A tryptophan on a short strand marks one end of this site on a bacterial plasmid stabilization protein. From there the surface runs along helices that present a strip of isoleucines and leucines, bordered by charged side chains.

Target sequence: MKIHWTRVANQNLKHIEKYLSQENPIAAIDTILSIIQTVELLKQQPVMGRAGRVLNTRELIISGTPYIAPYRIKNKIIEIIRVFHSSMKWVDDVEGEEACFKAVRIEHKIKK

Starting minibinder, 83 residues: MESRKERRDRIEAEKARRVVKFVGDEDRANGLNAYDERAFERYLGGKQYDTVDELIAGRTLQEKIEIALGFLRVFIEYLEEQN

The two are predicted to dock like this:
Amino acid sequence: MKIHWTRVANQNLKHIEKYLSQENPIAAIDTILSIIQTVELLKQQPVMGRAGRVLNTRELIISGTPYIAPYRIKNKIIEIIRVFHSSMKWVDDVEGEEACFKAVRIEHKIKK
Amino acid sequence: MESRKERRDRIEAEKARRVVKFVGDEDRANGLNAYDERAFERYLGGKQYDTVDELIAGRTLQEKIEIALGFLRVFIEYLEEQN
Repeated sequence: MKIHWTRVANQNLKHIEKYLSQENPIAAIDTILSIIQTVELLKQQPVMGRAGRVLNTRELIISGTPYIAPYRIKNKIIEIIRVFHSSMKWVDDVEGEEACFKAVRIEHKIKK
Repeated sequence: MESRKERRDRIEAEKARRVVKFVGDEDRANGLNAYDERAFERYLGGKQYDTVDELIAGRTLQEKIEIALGFLRVFIEYLEEQN
């Protein structure tokens, strides 16, 4: 099976890399590599993610990071829909890819 | 004996090495190799290397980190272009 990253998932990777590298370049390297390598495992184990909150999706937990990657399998393609921080809520019954990426900070005291 | 700083530097250099190897790995069957030349052009002046060890030889830790970040950014661009 092939991995396909949606436009939004690619933007998520860009944002994560920029955010982390400003404070800790090694953390950015670690995190992005972990995301990519864990997603690569889906080629061999397409259903390793848990059942997703959105119908017909699964959620891949990126071990060692606070990130989760929702994905779906369609036409022999594994489509990575988003990559988001586990403290954010993946909220959606709204149509379209743009509707779902809202960062909801659960905790106002932002850790430094 | 390895100091705390020396251990940290070695670990960070190994992480940087792993990113460069991951992006430049020609044996992976996912098309990433089609874009590794872009990383070489942009961050290494177009010079090619036979191994990752040759690529990072003689570089400071900061240089290795910058190369690894550059390779990651090229990889993310490649994923974006697959849409």

Nothing here was measured: the structures were predicted, and the effect of each swap was inferred from the modelled interface. At the start, the binder's fourth helix lay along the strip from the target's Ile26 to its Trp5, while the first helix covered the stretch around the target's Asp30 and Leu33. Every swap was made in the binder, on the best design so far, which I call the baseline.

The first trial, phenylalanine in place of Leu79, was predicted to be severely damaging. The leucine, near the end of the fourth helix, had rested against the target's Trp5, and the variant could not be placed reliably on the target. Pairing two aromatic rings can look attractive, but there was probably too little room for the second.

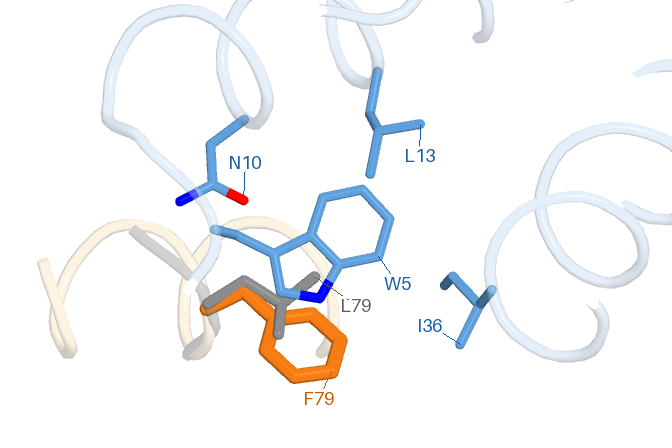
Phenylalanine in place of Leu79, with the old side chain gray, the new one orange, and the target's Trp5, Asn10, Leu13 and Ile36 blue. Here and below, any dashes link polar atoms that lie close in one sampled model; a bond that most other predictions lack is treated as absent in the text.

Arginine in place of Lys15, with methionine in place of Val19, was computed to be unfavorable. On the first helix, Lys15 had formed a salt bridge with the target's Asp30, and Val19 had met its Ile29 and Leu33. The swaps preserved charge and hydrophobicity, so added bulk may have been the trouble, but the model gave no dependable arrangement and neither was tested alone.

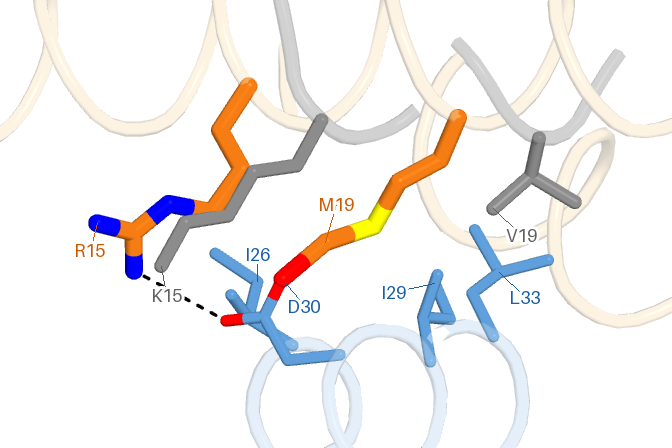
Arginine in place of Lys15 and methionine in place of Val19, with the target's Ile26, Ile29, Asp30 and Leu33.

Tyrosine in place of Asn83 was predicted to be damaging. This terminal residue had only brushed the target from His4 to Arg7. The variant's position was uncertain, and such light contacts do not explain the loss.

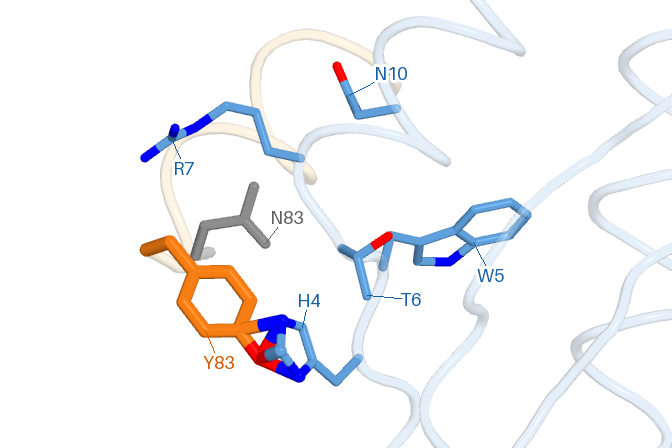
Tyrosine in place of Asn83, beside the target's His4, Trp5, Thr6 and Arg7.

Methionine in place of Leu69 and tyrosine in place of Leu79 were together computed to be strongly unfavorable. Leu69, on the fourth helix, had packed against the target's Ser21 and Ile29, and no convincing complex emerged after the swaps. A ring at position 79 may again have crowded the target's Trp5, although the methionine could have contributed.

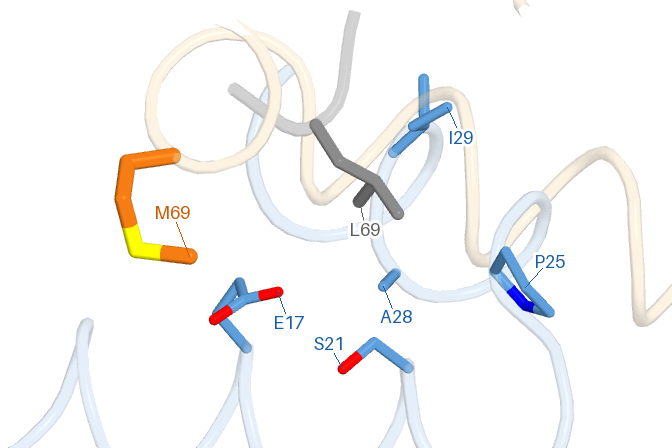
Methionine in place of Leu69, overlaid on the earlier pose near the target's Ser21, Pro25 and Ile29.

The next trial put tyrosine in place of both Ile65 and Asn83, and was predicted to be damaging. Ile65, early in the fourth helix, had made an aliphatic contact with the target's Ile26; where the tyrosines would sit was unresolved. Since Tyr83 had already been unfavorable alone, this said little about position 65.

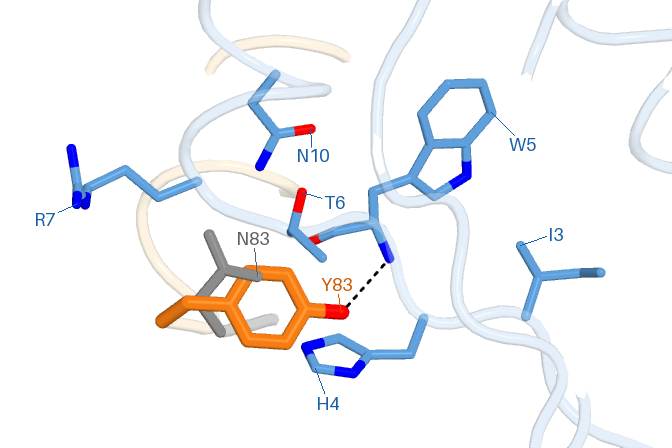
Tyrosine in place of Asn83, with the target's Ile3 through Arg7 and Asn10.

Histidine in place of Arg73 was computed to be highly unfavorable. From the middle of the fourth helix, the arginine had lain against the target's Glu17 and formed a salt bridge with it. Histidine is shorter and mostly neutral, which may be why the model no longer settled on a binding mode.

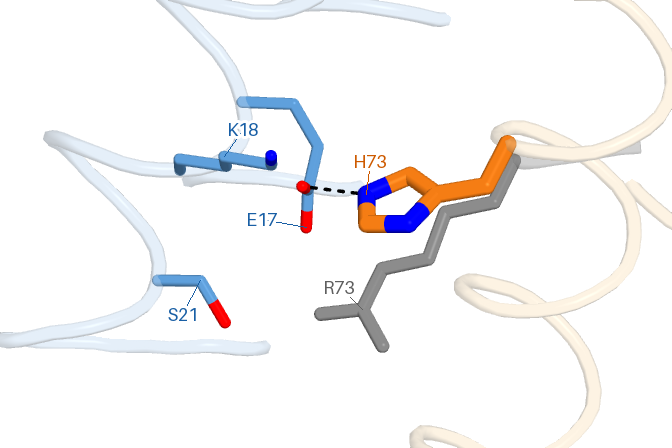
Histidine in place of Arg73, near the target's Glu17, Lys18 and Ser21.

Putting leucine in place of Ala68 was predicted to be damaging. The alanine's methyl group had sat directly against the target's Ile29. The variant had no reliable placement, but I suspect a larger side chain kept the fourth helix from approaching as closely.

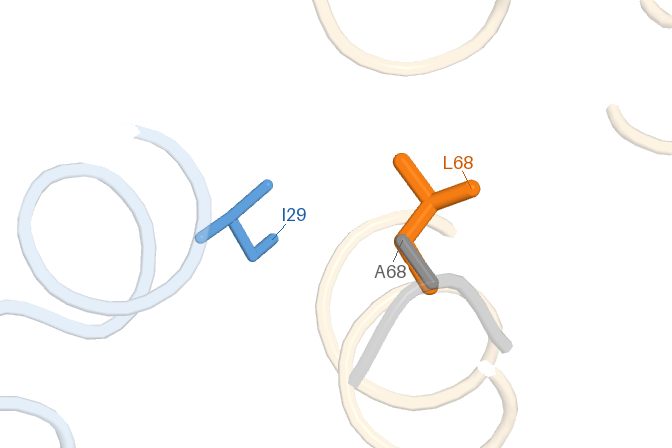
Leucine in place of Ala68, beside the target's Ile29.

Phenylalanine in place of Glu26 was computed to be favorable, and this variant became the baseline. The glutamate, on the first helix, had made no lasting contact, whereas the ring grazed the target's Glu40. Removing a negative charge near another carboxylate may have mattered as much as that light touch.

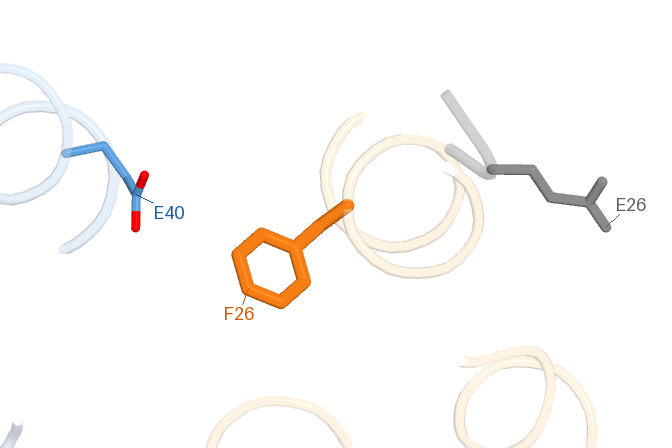
Phenylalanine in place of Glu26 near the target's Glu40, with the old binder overlaid on the new pose.

Isoleucine in place of Leu79 was predicted to be tolerated, with no real gain, so leucine stayed. Both isomers packed against the target's Trp5. Set beside the aromatic swaps, this suggested that size and aliphatic character mattered more than the position of the branch.

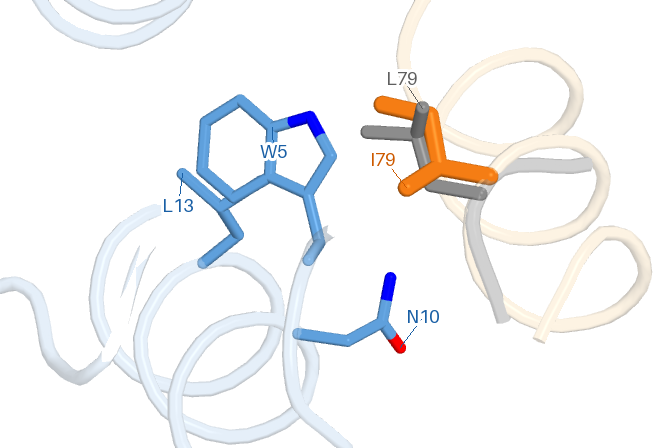
Isoleucine in place of Leu79, with the target's Trp5, Asn10 and Leu13.

Serine in place of Leu72 was computed to be unfavorable. The leucine had covered the target's Ile29 and Ile32 at the center of the strip, while serine only skimmed its Glu17 and Ile32. The binder's Phe26 gained packing against the target's Glu40, and Ile76 against the target's Glu17 and Ile32, but that apparently did not make up for a small polar group amid hydrophobic neighbors.

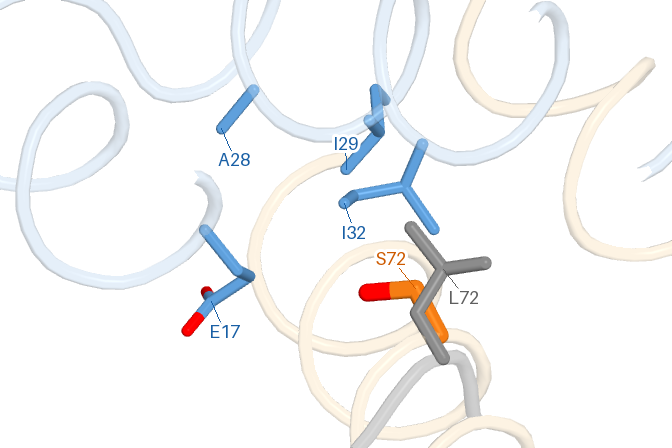
Serine in place of Leu72, among the target's Glu17, Ala28, Ile29 and Ile32.

A trial combining arginine in place of Glu12 with alanine in place of Leu79 was predicted to be damaging. On the first helix, Arg12 kept the glutamate's contact with the target's Ile26. Ala79 lost the target's Trp5 and scarcely reached its Asn10, although the binder's Asn83 picked up the target's Thr6. The lost tryptophan contact seems the likelier cause, but the charge reversal cannot be excluded.

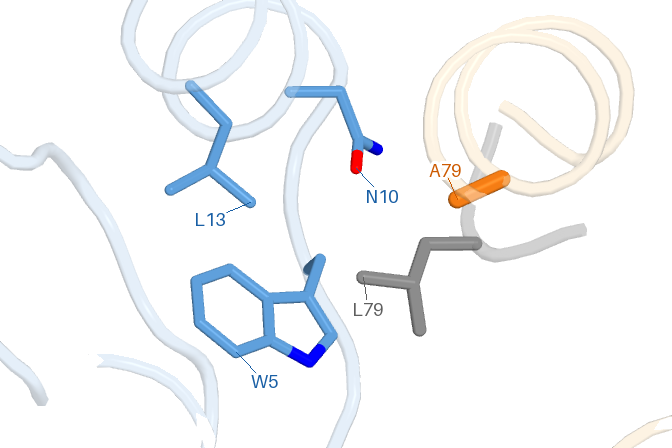
Alanine in place of Leu79, with the target's Trp5, Asn10 and Leu13.

Lysine in place of Arg73 was computed to be roughly neutral and was not kept. It still lay against the target's Glu17, though without the salt bridge. A long, positively charged side chain therefore seemed sufficient even without close ion pairing.

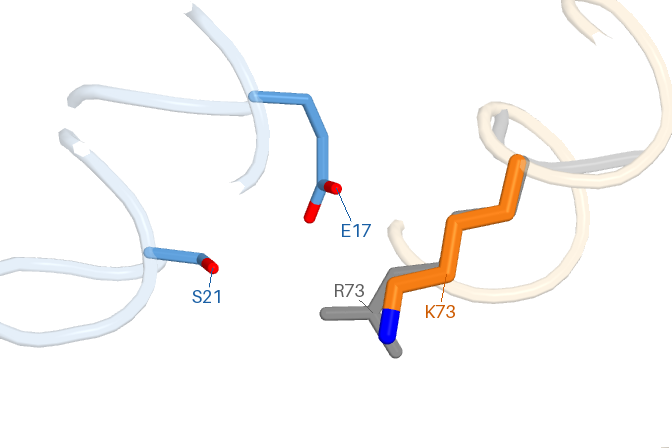
Lysine in place of Arg73, near the target's Glu17 and Ser21.

Glutamate in place of Phe26, with leucine in place of Asp36, was predicted to be severely damaging. Phe26 had lightly touched the target's Glu40, while Asp36, on the binder's second helix, had no consistent target partner. The new complex was poorly defined. Restoring the glutamate undid an earlier gain, but the leucine's share could not be separated.

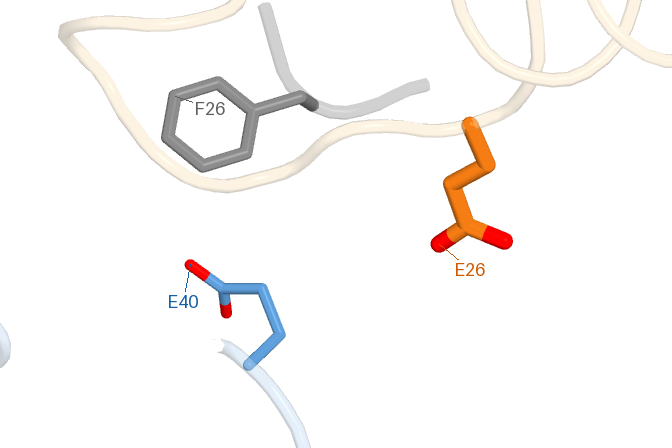
Glutamate in place of Phe26, overlaid on the earlier pose beside the target's Glu40.

Isoleucine in place of Arg73 was computed to be strongly unfavorable. With the arginine's pairing to the target's Glu17 removed, the binder had no trustworthy placement. Like histidine, isoleucine lacks the reach and firm positive charge that arginine and lysine share, which would account for the whole pattern here.

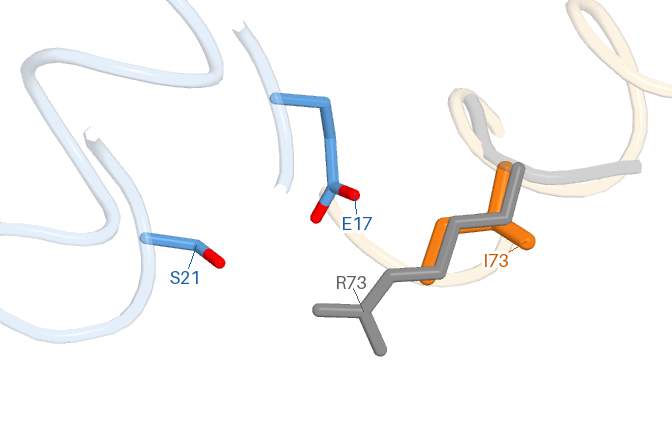
Isoleucine in place of Arg73, near the target's Glu17 and Ser21.

Valine in place of Ala68 and glutamine in place of Asn83 were jointly predicted to be very damaging. In this baseline, Asn83 hydrogen-bonded to the target's His4 and the backbone of its Trp5, and Ala68 met its Ile29. Valine could have crowded one end of the interface and glutamine overshot at the other, but the model was too uncertain to show either.

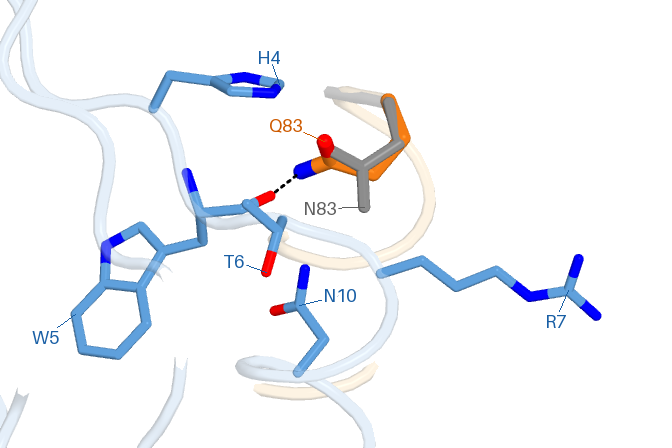
Glutamine in place of Asn83, beside the target's His4, Trp5, Thr6 and Arg7.

Alanine in place of both Val19 and Phe40 was computed to be highly favorable, and both swaps entered the baseline. Val19 had packed against the target's Ile29 and Leu33, which alanine merely brushed, while the binder's Phe26 now settled against the target's Glu40. Binder position 40, on the second helix, had no steady contact before or after. Less bulk may have let the first helix seat better, though neither swap can be credited alone.

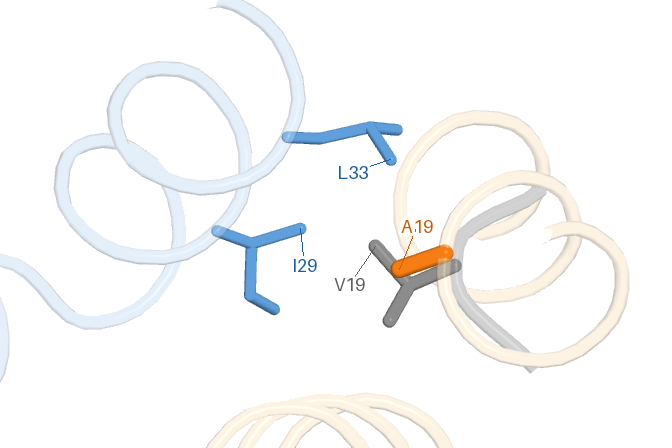
Alanine in place of Val19, facing the target's Ile29 and Leu33.

Tyrosine in place of Phe75 was predicted to be tolerated but about equivalent, leaving the baseline unchanged. Either ring reached from the fourth helix to the target's Ile36, so the hydroxyl appeared to add little and cost little.

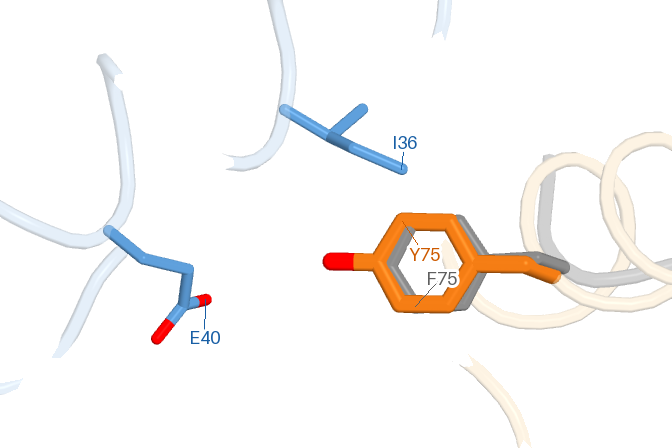
Tyrosine in place of Phe75, with the target's Ile36 and Glu40.

Phenylalanine in place of Asp27, with leucine in place of Ile56, was predicted to be strongly advantageous, and both were kept. Neither position, on the first and third helices respectively, made a persistent target contact before or after. The binder's Ile76 gained packing against the target's Glu17, but the contacts do not explain so large an effect; a change in the binder's internal packing is one possibility.

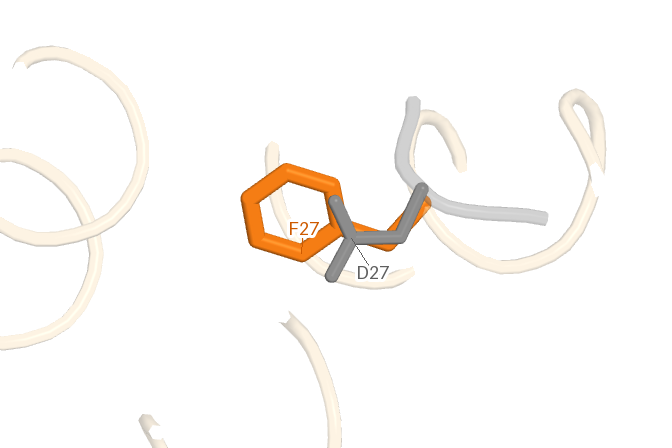
Phenylalanine in place of Asp27, with no target residue close enough to be drawn.

That variant was the best overall, with a confidently modelled interface computed to be far more favorable than the starting one. It carried Ala19, Phe26, Phe27, Ala40 and Leu56.

Final sequence: MESRKERRDRIEAEKARRAVKFVGDFFRANGLNAYDERAAERYLGGKQYDTVDELLAGRTLQEKIEIALGFLRVFIEYLEEQN

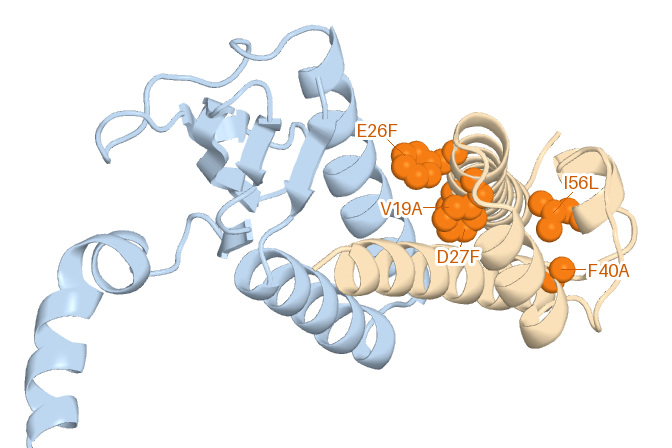
The whole final complex, with the target pale blue, the binder pale orange, and side chains that differ from the start as orange spheres.

For this target, the predictions favored a helix of closely fitted hydrophobic side chains: Ile65 against the target's Ile26, a small Ala68 with Leu69 and Leu72 around its Ile29, phenylalanine or tyrosine at 75 on its Ile36, Ile76 on its Leu13, and leucine or isoleucine at 79 against its Trp5. At the rim they favored arginine or lysine at 73 beside the target's Glu17. The best model also retained salt bridges from Lys15 and Glu80 to the target's Asp30 and Lys14, and hydrogen bonds from Asn83 to the target's strand.

On the first helix, the favored design laid Phe22 across the target's Leu33 and Ile36 and offered its Glu40 a phenylalanine rather than an acid at 26. Ala19 with Ala40, and Phe27 with Leu56, were supported only as pairs. The predictions argued against an aromatic ring at 79 and probably an alanine there too, extra bulk at 68 or 83, a small polar residue at 72, and a shorter, uncharged side chain at 73.